# Nanobody variants against a Kribbella DUF2199 domain-containing protein

Target sequence: MPDHTCPTCGGTLDAHHRNVRFTLPDPVLDLPDQERSPDVWMSHDTPVESVMMQVKDVGCFIRVLLPIHLEDGDKLTYGVWLGVPDEKLHEAFAVWWGDPDVYRNLRLDGLLANTIQPWGLLGTPVIATVLDPDQTPYCTESPDHLMTRILHDTWPHDEAAAHLPDR

Starting nanobody, numbered sequentially: QVQLQESGGGLVQAGGSLRLSCAASGSIGSNYVMGWYRQAPGKEREQVAGIDSSGFTSYADSVKGRFTISRDNDTVYLQMNSLKPEDTAVYYCAAVRIRSDRGSGGLSYWGQGTQVTVSS

Predicted starting complex, target first:
């Protein structure tokens, strides 16, 4: 499909610019890779394909989708990590790949575990819920005022595009 | 295509133990969560325990500390200790495909179920 061209900056938006998937939770970035197996559990063979992660002495994390609504009617979706209690990770593991009617009821209260430019947002409380049982849960609510604006307002395309993460 | 066969159900007195087994008719591989579900008469089916290929487990709150799930390749076991009358149900083995967040549909395989009856 042809790329969508931004009328403000002249740049292109394609599938990988509109869907940004964080590889690791920020708290995990300093860990040595050679110790990964005994101290790290992931739901898949690689972090980028994983939706759940348990890291000894660091925390438990579940991937959720953060939607950023852009002024030109497009959407930028960040696949971010949400820090959760251990019991919530095990609850999610129990229902994630099972009956869609059970998965649909999953509700995740947690803390954003990635820094999202330009806003920052690391450590921000977020509630994620299942909007589509064939998709990862979406961030839908937050007690934080800035996050609430991000979830519901429209943002300038050039501001969001200027801060896309490397990986 | 994989088929699952449960065994080990039966009648047991409260406080007793049972061990359920579930054998797959083919190789499931590493991209599935295997587990046990149960359904009592007039109730919704509920997840009891699950285990992935790396040994990561989950348990329903009602069975924690009493039930232990384990896996040997494509065979899954449920050791059920300190059984209570409320554990009475049909127990189903299931294998559920691990899905990515990019809309991969789940595939699941289910056994026929085995009756567990706990008398008081």
């Amino acid at each position: 499909m042809p790329d969508h061209t931004c009328p403000t900056c002249g740049g292109t938006l394609d599938a990988h610019h509109r869907n940004v998937r964080f590889t690791l939770p920020d708290p995990v970035l300093d860990l040595p890779d050679q110790e990964r197996s005994p101290d790290v559990w992931m739901s898949h063979d690689t972090p980028v394909e994983s939706v759940m992660m348990q890291v000894k002495d660091v925390g438990c994390f579940i991937r959720v989708l953060l939607p950023i609504h852009l002024e030109d009617g497009d959407k930028l979706t960040y696949g971010v990590w949400l820090g959760v209690p251990d019991e919530k990770l095990h609850e999610a593991f129990a229902v994630w790949w099972g009956d869609p009617d059970v998965y649909r009821n999953l509700r995740l209260d947690g803390l954003l575990a990635n820094t999202i430019q330009p806003w920052g947002l690391l450590g921000t409380p977020v509630i994620a819920t299942v909007l589509d049982p064939d998709q990862t849960p979406y961030c839908t609510e937050s007690p934080d005022h800035l996050m609430t604006r991000i979830l519901h307002d429209t943002w300038p395309h050039d501001e969001a595009a200027a801060h896309l993460p490397d990986r | 295509q994989v088929q699952l066969q449960e065994s080990g159900g039966g009648l047991v007195q409260a406080g007793g133990s049972l061990r359920l087994s579930c054998a797959a008719s083919g190789s499931i591989g590493s991209n599935y969560v295997m587990g046990w579900y149960r359904q009592a008469p007039g109730k919704e089916r509920e997840q009891v325990a699950g285990i992935d290929s790396s040994g990561f487990t989950s348990y329903a709150d009602s069975v924690k500390g009493r039930f232990t799930i384990s896996r040997d390749n494509d065979t899954v076991y449920l050791q059920m200790n300190s059984l209570k009358p409320e554990d009475t149900a049909v127990y189903y083995c299931a294998a559920v495909r691990i899905r990515s967040d990019r809309g991969s549909g789940g595939l699941s395989y289910w056994g026929q179920g085995t009756q567990v009856t706990v008398s008081s």

All structures and binding outcomes here are computed, and none has been measured experimentally.

## Aspartate 101 to threonine

The aspartate 101 to threonine variant's predicted affinity for the target decreases. In the starting design, this CDR3 aspartate forms a salt bridge with the target's Arg21, which neutral threonine probably cannot replace. The variant has no reliable bound structure, and the starting design remains the current lead.

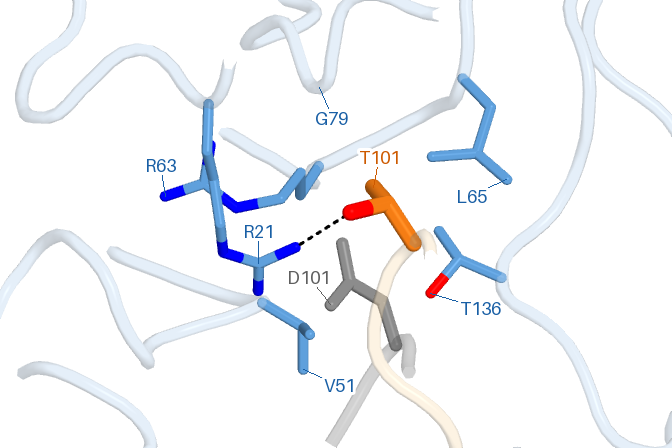
Aspartate 101 (gray) to threonine (orange), with target residues in blue, including Arg21 and Thr136. Dashes in these pictures mark polar contacts in a single prediction; a bond that most other predictions lack is treated as absent in the text.

## Isoleucine 98 to methionine

Mutating isoleucine 98 to methionine tightens the binder's modelled grip. The CDR3 isoleucine rests against the target's Trp97, while methionine keeps that contact and adds Ser43. Its longer, unbranched side chain plausibly lets it span both. This variant becomes the current lead.

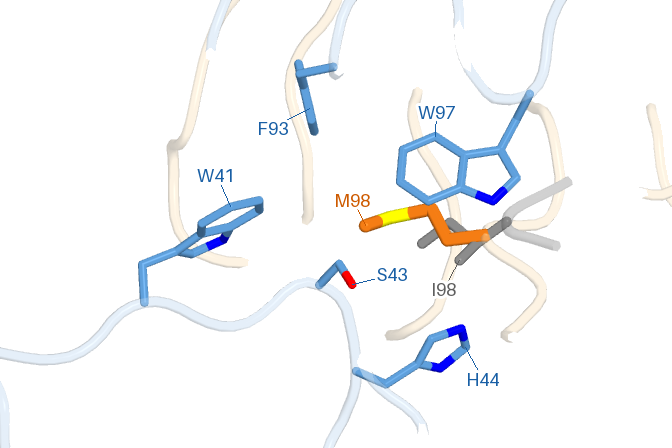
Isoleucine 98 to methionine, with target Ser43, His44 and Trp97.

## Serine 54 to aspartate

With serine 54 changed to aspartate, predicted binding weakens sharply. The CDR2 serine hydrogen-bonds to the target's Trp41, whereas the variant cannot be placed with confidence. An added negative charge close to the binder's own Asp52 may be the difficulty. Ser54 stays.

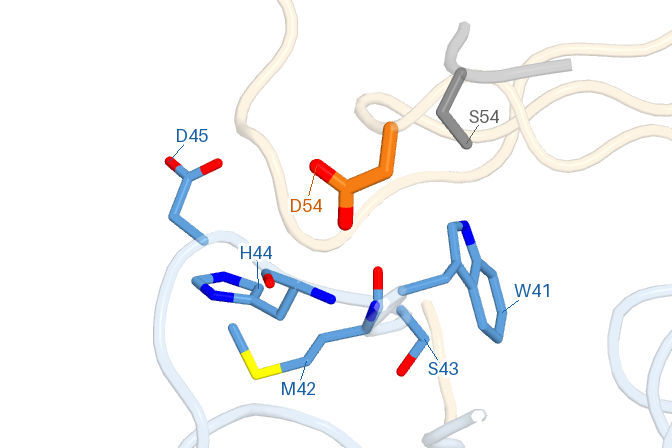
Serine 54 to aspartate, with target residues Trp41 through Asp45.

## Valine 33 to alanine

The computed effect of valine 33 to alanine is a large decrease in binding. This CDR1 valine sits against the target's helical Phe93 and loop residue Trp97. Alanine is probably too small to fill the space beside these rings, and no dependable complex emerges. Val33 is retained.

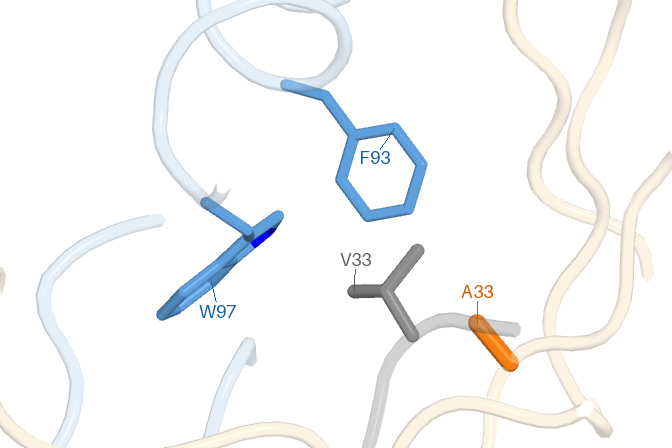
Valine 33 to alanine, with target Phe93 and Trp97.

## Arginine 97 to glutamate

For arginine 97 to glutamate, the model expects binding to rise substantially. Both side chains at this CDR3 position only graze the target's Trp97, so direct contacts do not explain the gain. The binder's Ser100 newly meets the target's His44, suggesting that the charge reversal may act by repositioning the loop. Glu97 joins Met98 in the current lead.

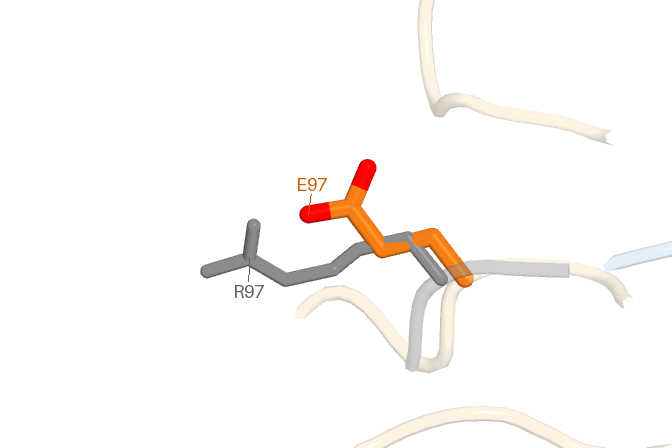
Arginine 97 to glutamate, with no target residue near enough to be drawn.

## Aspartate 52 to serine

Predicted affinity following aspartate 52 to serine turns out much lower. The CDR2 aspartate hydrogen-bonds to the target's Trp41 and lies against Phe93. Serine keeps only the Phe93 contact, probably because it is too short to reach the tryptophan's ring NH. The binder's Ser104 gains contact with target Tyr103 and hydrogen bonds to the Pro133 backbone, but these do not compensate. Asp52 stays.

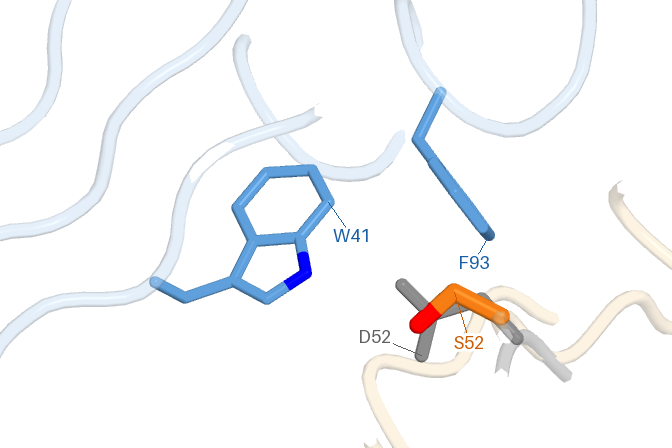
Aspartate 52 to serine, with target Trp41 and Phe93.

## Valine 96 to isoleucine

The valine 96 to isoleucine variant's computed affinity is essentially maintained. Either branched hydrophobic residue at this CDR3 position leans on the target's Trp97, and the extra carbon finds no new partner. The current lead keeps valine.

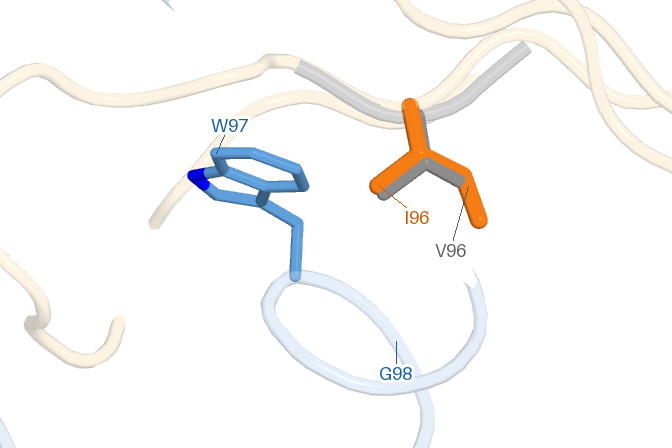
Valine 96 to isoleucine, with target Trp97 and Gly98.

## Methionine 98 to leucine

Replacing methionine 98 with leucine greatly loosens the predicted grip. Leucine retains the target's Trp97 but loses Ser43. Elsewhere, the binder's Val33 leaves Trp97, its Ser100 leaves His44, and its framework Gln47 loses a hydrogen bond to the Ala94 backbone. The shorter, branched side chain appears to unsettle the wider interface, and Met98 is kept.

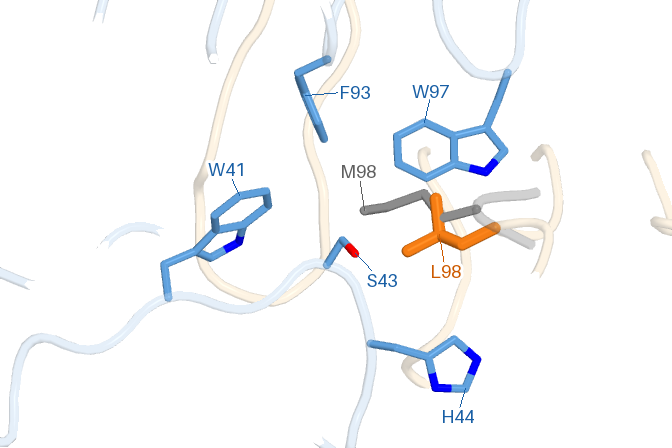
Methionine 98 to leucine, with target Ser43, His44 and Trp97.

## Isoleucine 51 to tryptophan, serine 54 to aspartate and arginine 102 to tyrosine

With isoleucine 51 to tryptophan, serine 54 to aspartate and arginine 102 to tyrosine combined, modelled binding weakens greatly. In the current lead, Ile51 in CDR2 and Arg102 in CDR3 only brush the target's Phe93 and Asp134, respectively, while Ser54 bonds to Trp41. The variant's placement is uncertain. Asp54 was already damaging alone and could account for the loss, leaving the two aromatic mutations unresolved. None is adopted.

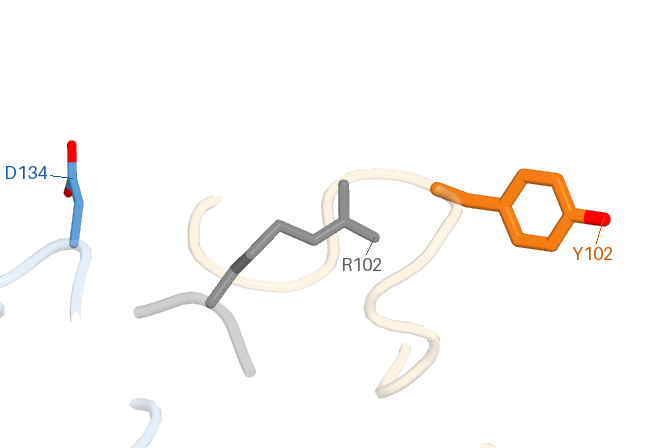
Arginine 102 to tyrosine, with target Asp134 and the variant laid onto the earlier design's pose.

## Methionine 98 to phenylalanine, serine 100 to glutamate and arginine 102 to lysine

The predicted change for methionine 98 to phenylalanine, serine 100 to glutamate and arginine 102 to lysine together is a steep drop in binding. No trustworthy arrangement of the complex is found. A rigid ring may fit poorly where methionine spans the target's Ser43 and Trp97. The binder's Ser100 touches target His44 and Glu49, so glutamate there could meet a like charge. Lysine preserves the charge near target Asp134. The effects cannot be separated, and the current lead stands.

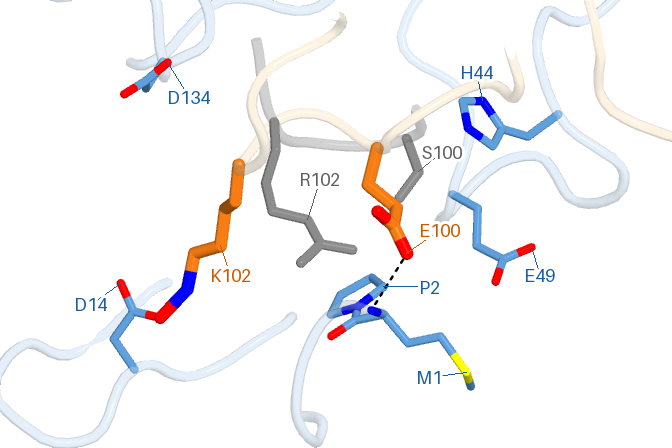
Serine 100 to glutamate and arginine 102 to lysine, with target His44, Glu49 and Asp134.

## Phenylalanine 56 to isoleucine, methionine 98 to leucine and arginine 102 to glutamine

For phenylalanine 56 to isoleucine, methionine 98 to leucine and arginine 102 to glutamine, the model expects binding to fall markedly. Phe56 in CDR2 nestles among the target's Trp41, Leu89, His90 and Phe93, a patch that isoleucine would probably cover less fully. Glutamine removes a positive charge near target Asp134. However, the bound structure is unreliable and Leu98 alone already causes a large loss, so neither can be singled out. All three are dropped.

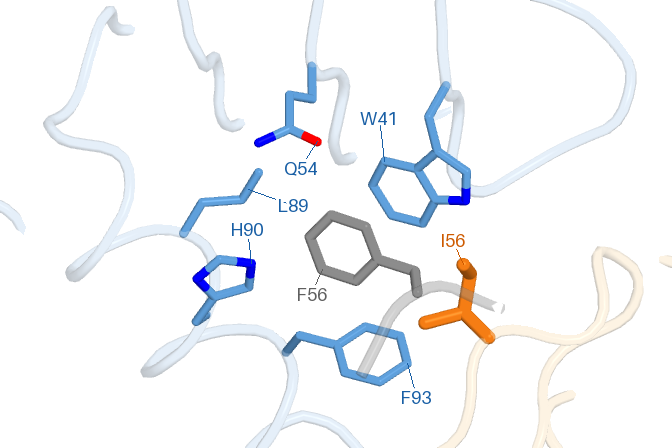
Phenylalanine 56 to isoleucine, with target Trp41, Leu89, His90 and Phe93.

## Aspartate 52 to tyrosine

Computed affinity following aspartate 52 to tyrosine is far lower. The variant has no well-defined position on the target, and tyrosine may be too bulky for the space beside the target's Trp41 and Phe93. Together with the serine result, this suggests a need for a compact hydrogen-bond acceptor that can still reach Trp41. Asp52 remains.

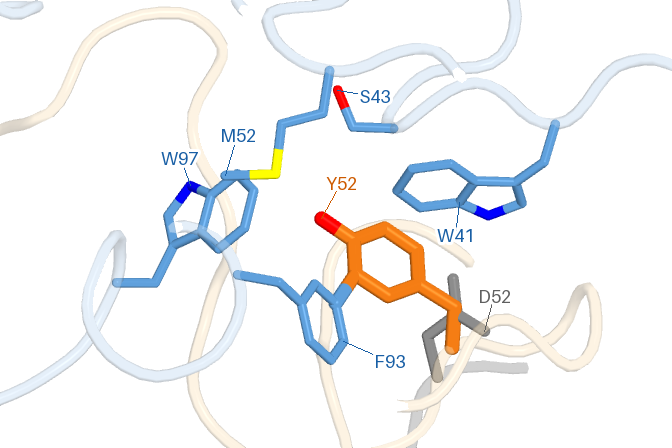
Aspartate 52 to tyrosine, with target Trp41, Phe93 and Trp97.

## Methionine 98 to isoleucine

The methionine 98 to isoleucine variant's predicted affinity decreases. Restoring the original residue keeps the target's Trp97 contact but gives up Ser43, and the binder's Asn31 loses contact with His44. Methionine's advantage thus persists alongside Glu97, again probably through its reach, and it stays.

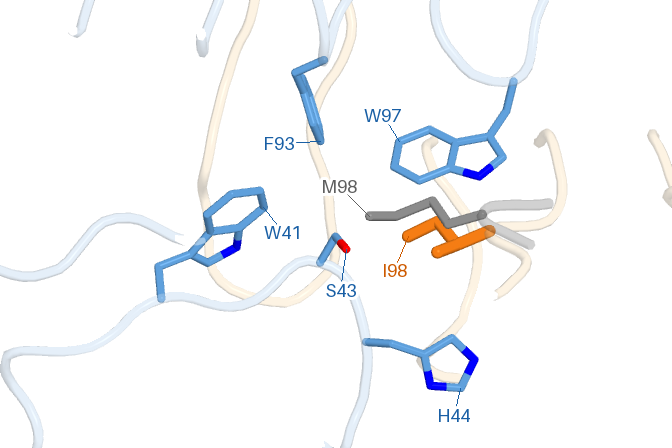
Methionine 98 to isoleucine, with target Ser43, His44 and Trp97.

## Glycine 103 to arginine

Changing glycine 103 to arginine leaves the modelled grip about as it was. The CDR3 glycine scarcely meets the target's Asp134. Arginine forms a backbone-to-backbone hydrogen bond with that residue but no salt bridge, so its charge appears to go unused. The mutation is not carried forward.

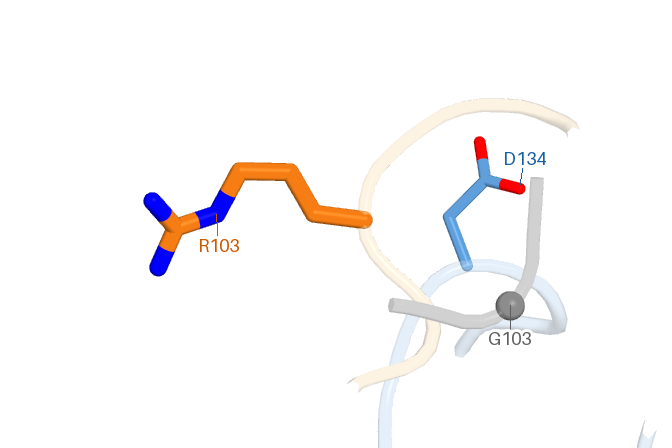
Glycine 103 to arginine, with target Asp134 and the old binder laid onto the new pose.

## Serine 54 to glycine, valine 96 to isoleucine and glycine 103 to proline

With serine 54 to glycine, valine 96 to isoleucine and glycine 103 to proline, predicted binding improves. Gly54 gives up the hydrogen bond to the target's Trp41, though the binder's Asp52 now also presses against that ring. Ile96 still contacts target Trp97. Pro103 settles against target Trp96, Tyr103, Asp134 and Gln135, and may also stiffen CDR3. The binder's Met98 and Ser100 gain backbone hydrogen bonds to His44, while its Asn31 and Val33 lose His44 and Trp97, respectively.

Proline is a plausible contributor, since Ile96 alone was neutral, but it is never tested separately. The tolerance of Gly54 also suggests that Asp54 suffered from its charge or size more than from a lost bond. All three mutations enter the current lead.

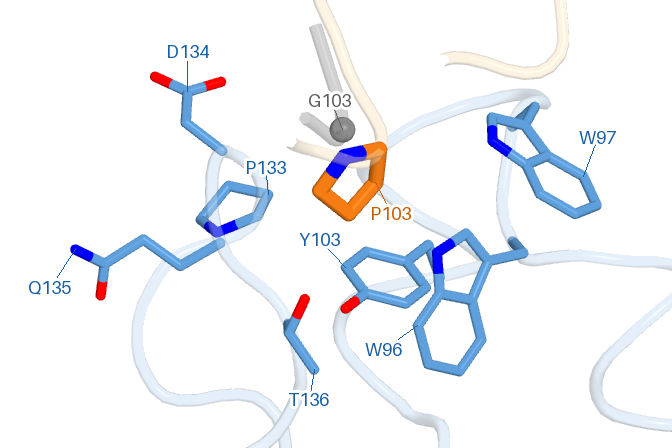
Glycine 103 to proline, with target Trp96, Tyr103, Asp134 and Gln135.

## Tyrosine 32 to phenylalanine

The computed change in binding for tyrosine 32 to phenylalanine is negligible. Neither CDR1 residue makes a persistent target contact, so the hydroxyl seems unimportant here. The binder's Gln47 loses its hydrogen bond to the target's Ala94 backbone without evident cost. Tyr32 stays.

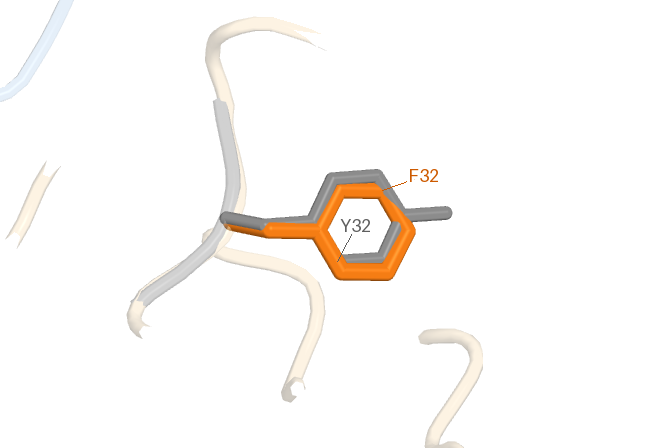
Tyrosine 32 to phenylalanine, with no target residue near enough to be drawn.

## Resulting design

The best design carries Gly54, Ile96, Glu97, Met98 and Pro103. Its interface is modelled with confidence, and its predicted binding is far better than that of the starting nanobody.

Final sequence: QVQLQESGGGLVQAGGSLRLSCAASGSIGSNYVMGWYRQAPGKEREQVAGIDSGGFTSYADSVKGRFTISRDNDTVYLQMNSLKPEDTAVYYCAAIEMRSDRPSGGLSYWGQGTQVTVSS

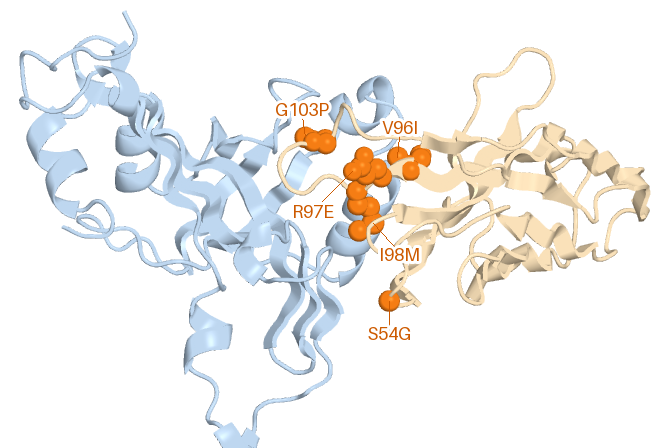
The final complex, with the target pale blue, the binder pale orange and side chains that differ from the start as orange spheres.

## What the predictions favor

The predictions favor close coverage of the target's aromatic residues. Around target Trp41 and Phe93, the binder uses hydrophobic Val33, the hydrogen-bonding carboxylate of Asp52 and the ring of Phe56, with Gln47 and Ser58 meeting target Ala94. Target Trp97 suits valine or isoleucine at binder position 96 and flexible methionine at 98, which also reaches Ser43.

Elsewhere in CDR3, glutamate is strongly preferred to arginine at 97, apparently indirectly. Small, neutral Ser100 lies against target His44 and Glu49, and Pro103 fits against target Trp96 and Tyr103, although neither residue is tested alone. Asp101 is preferred to threonine, though its salt bridge is not among the final design's contacts.

The predictions argue against shrinking binder position 33 to alanine, putting serine or tyrosine at 52, adding negative charge at 54, or using leucine or isoleucine at 98.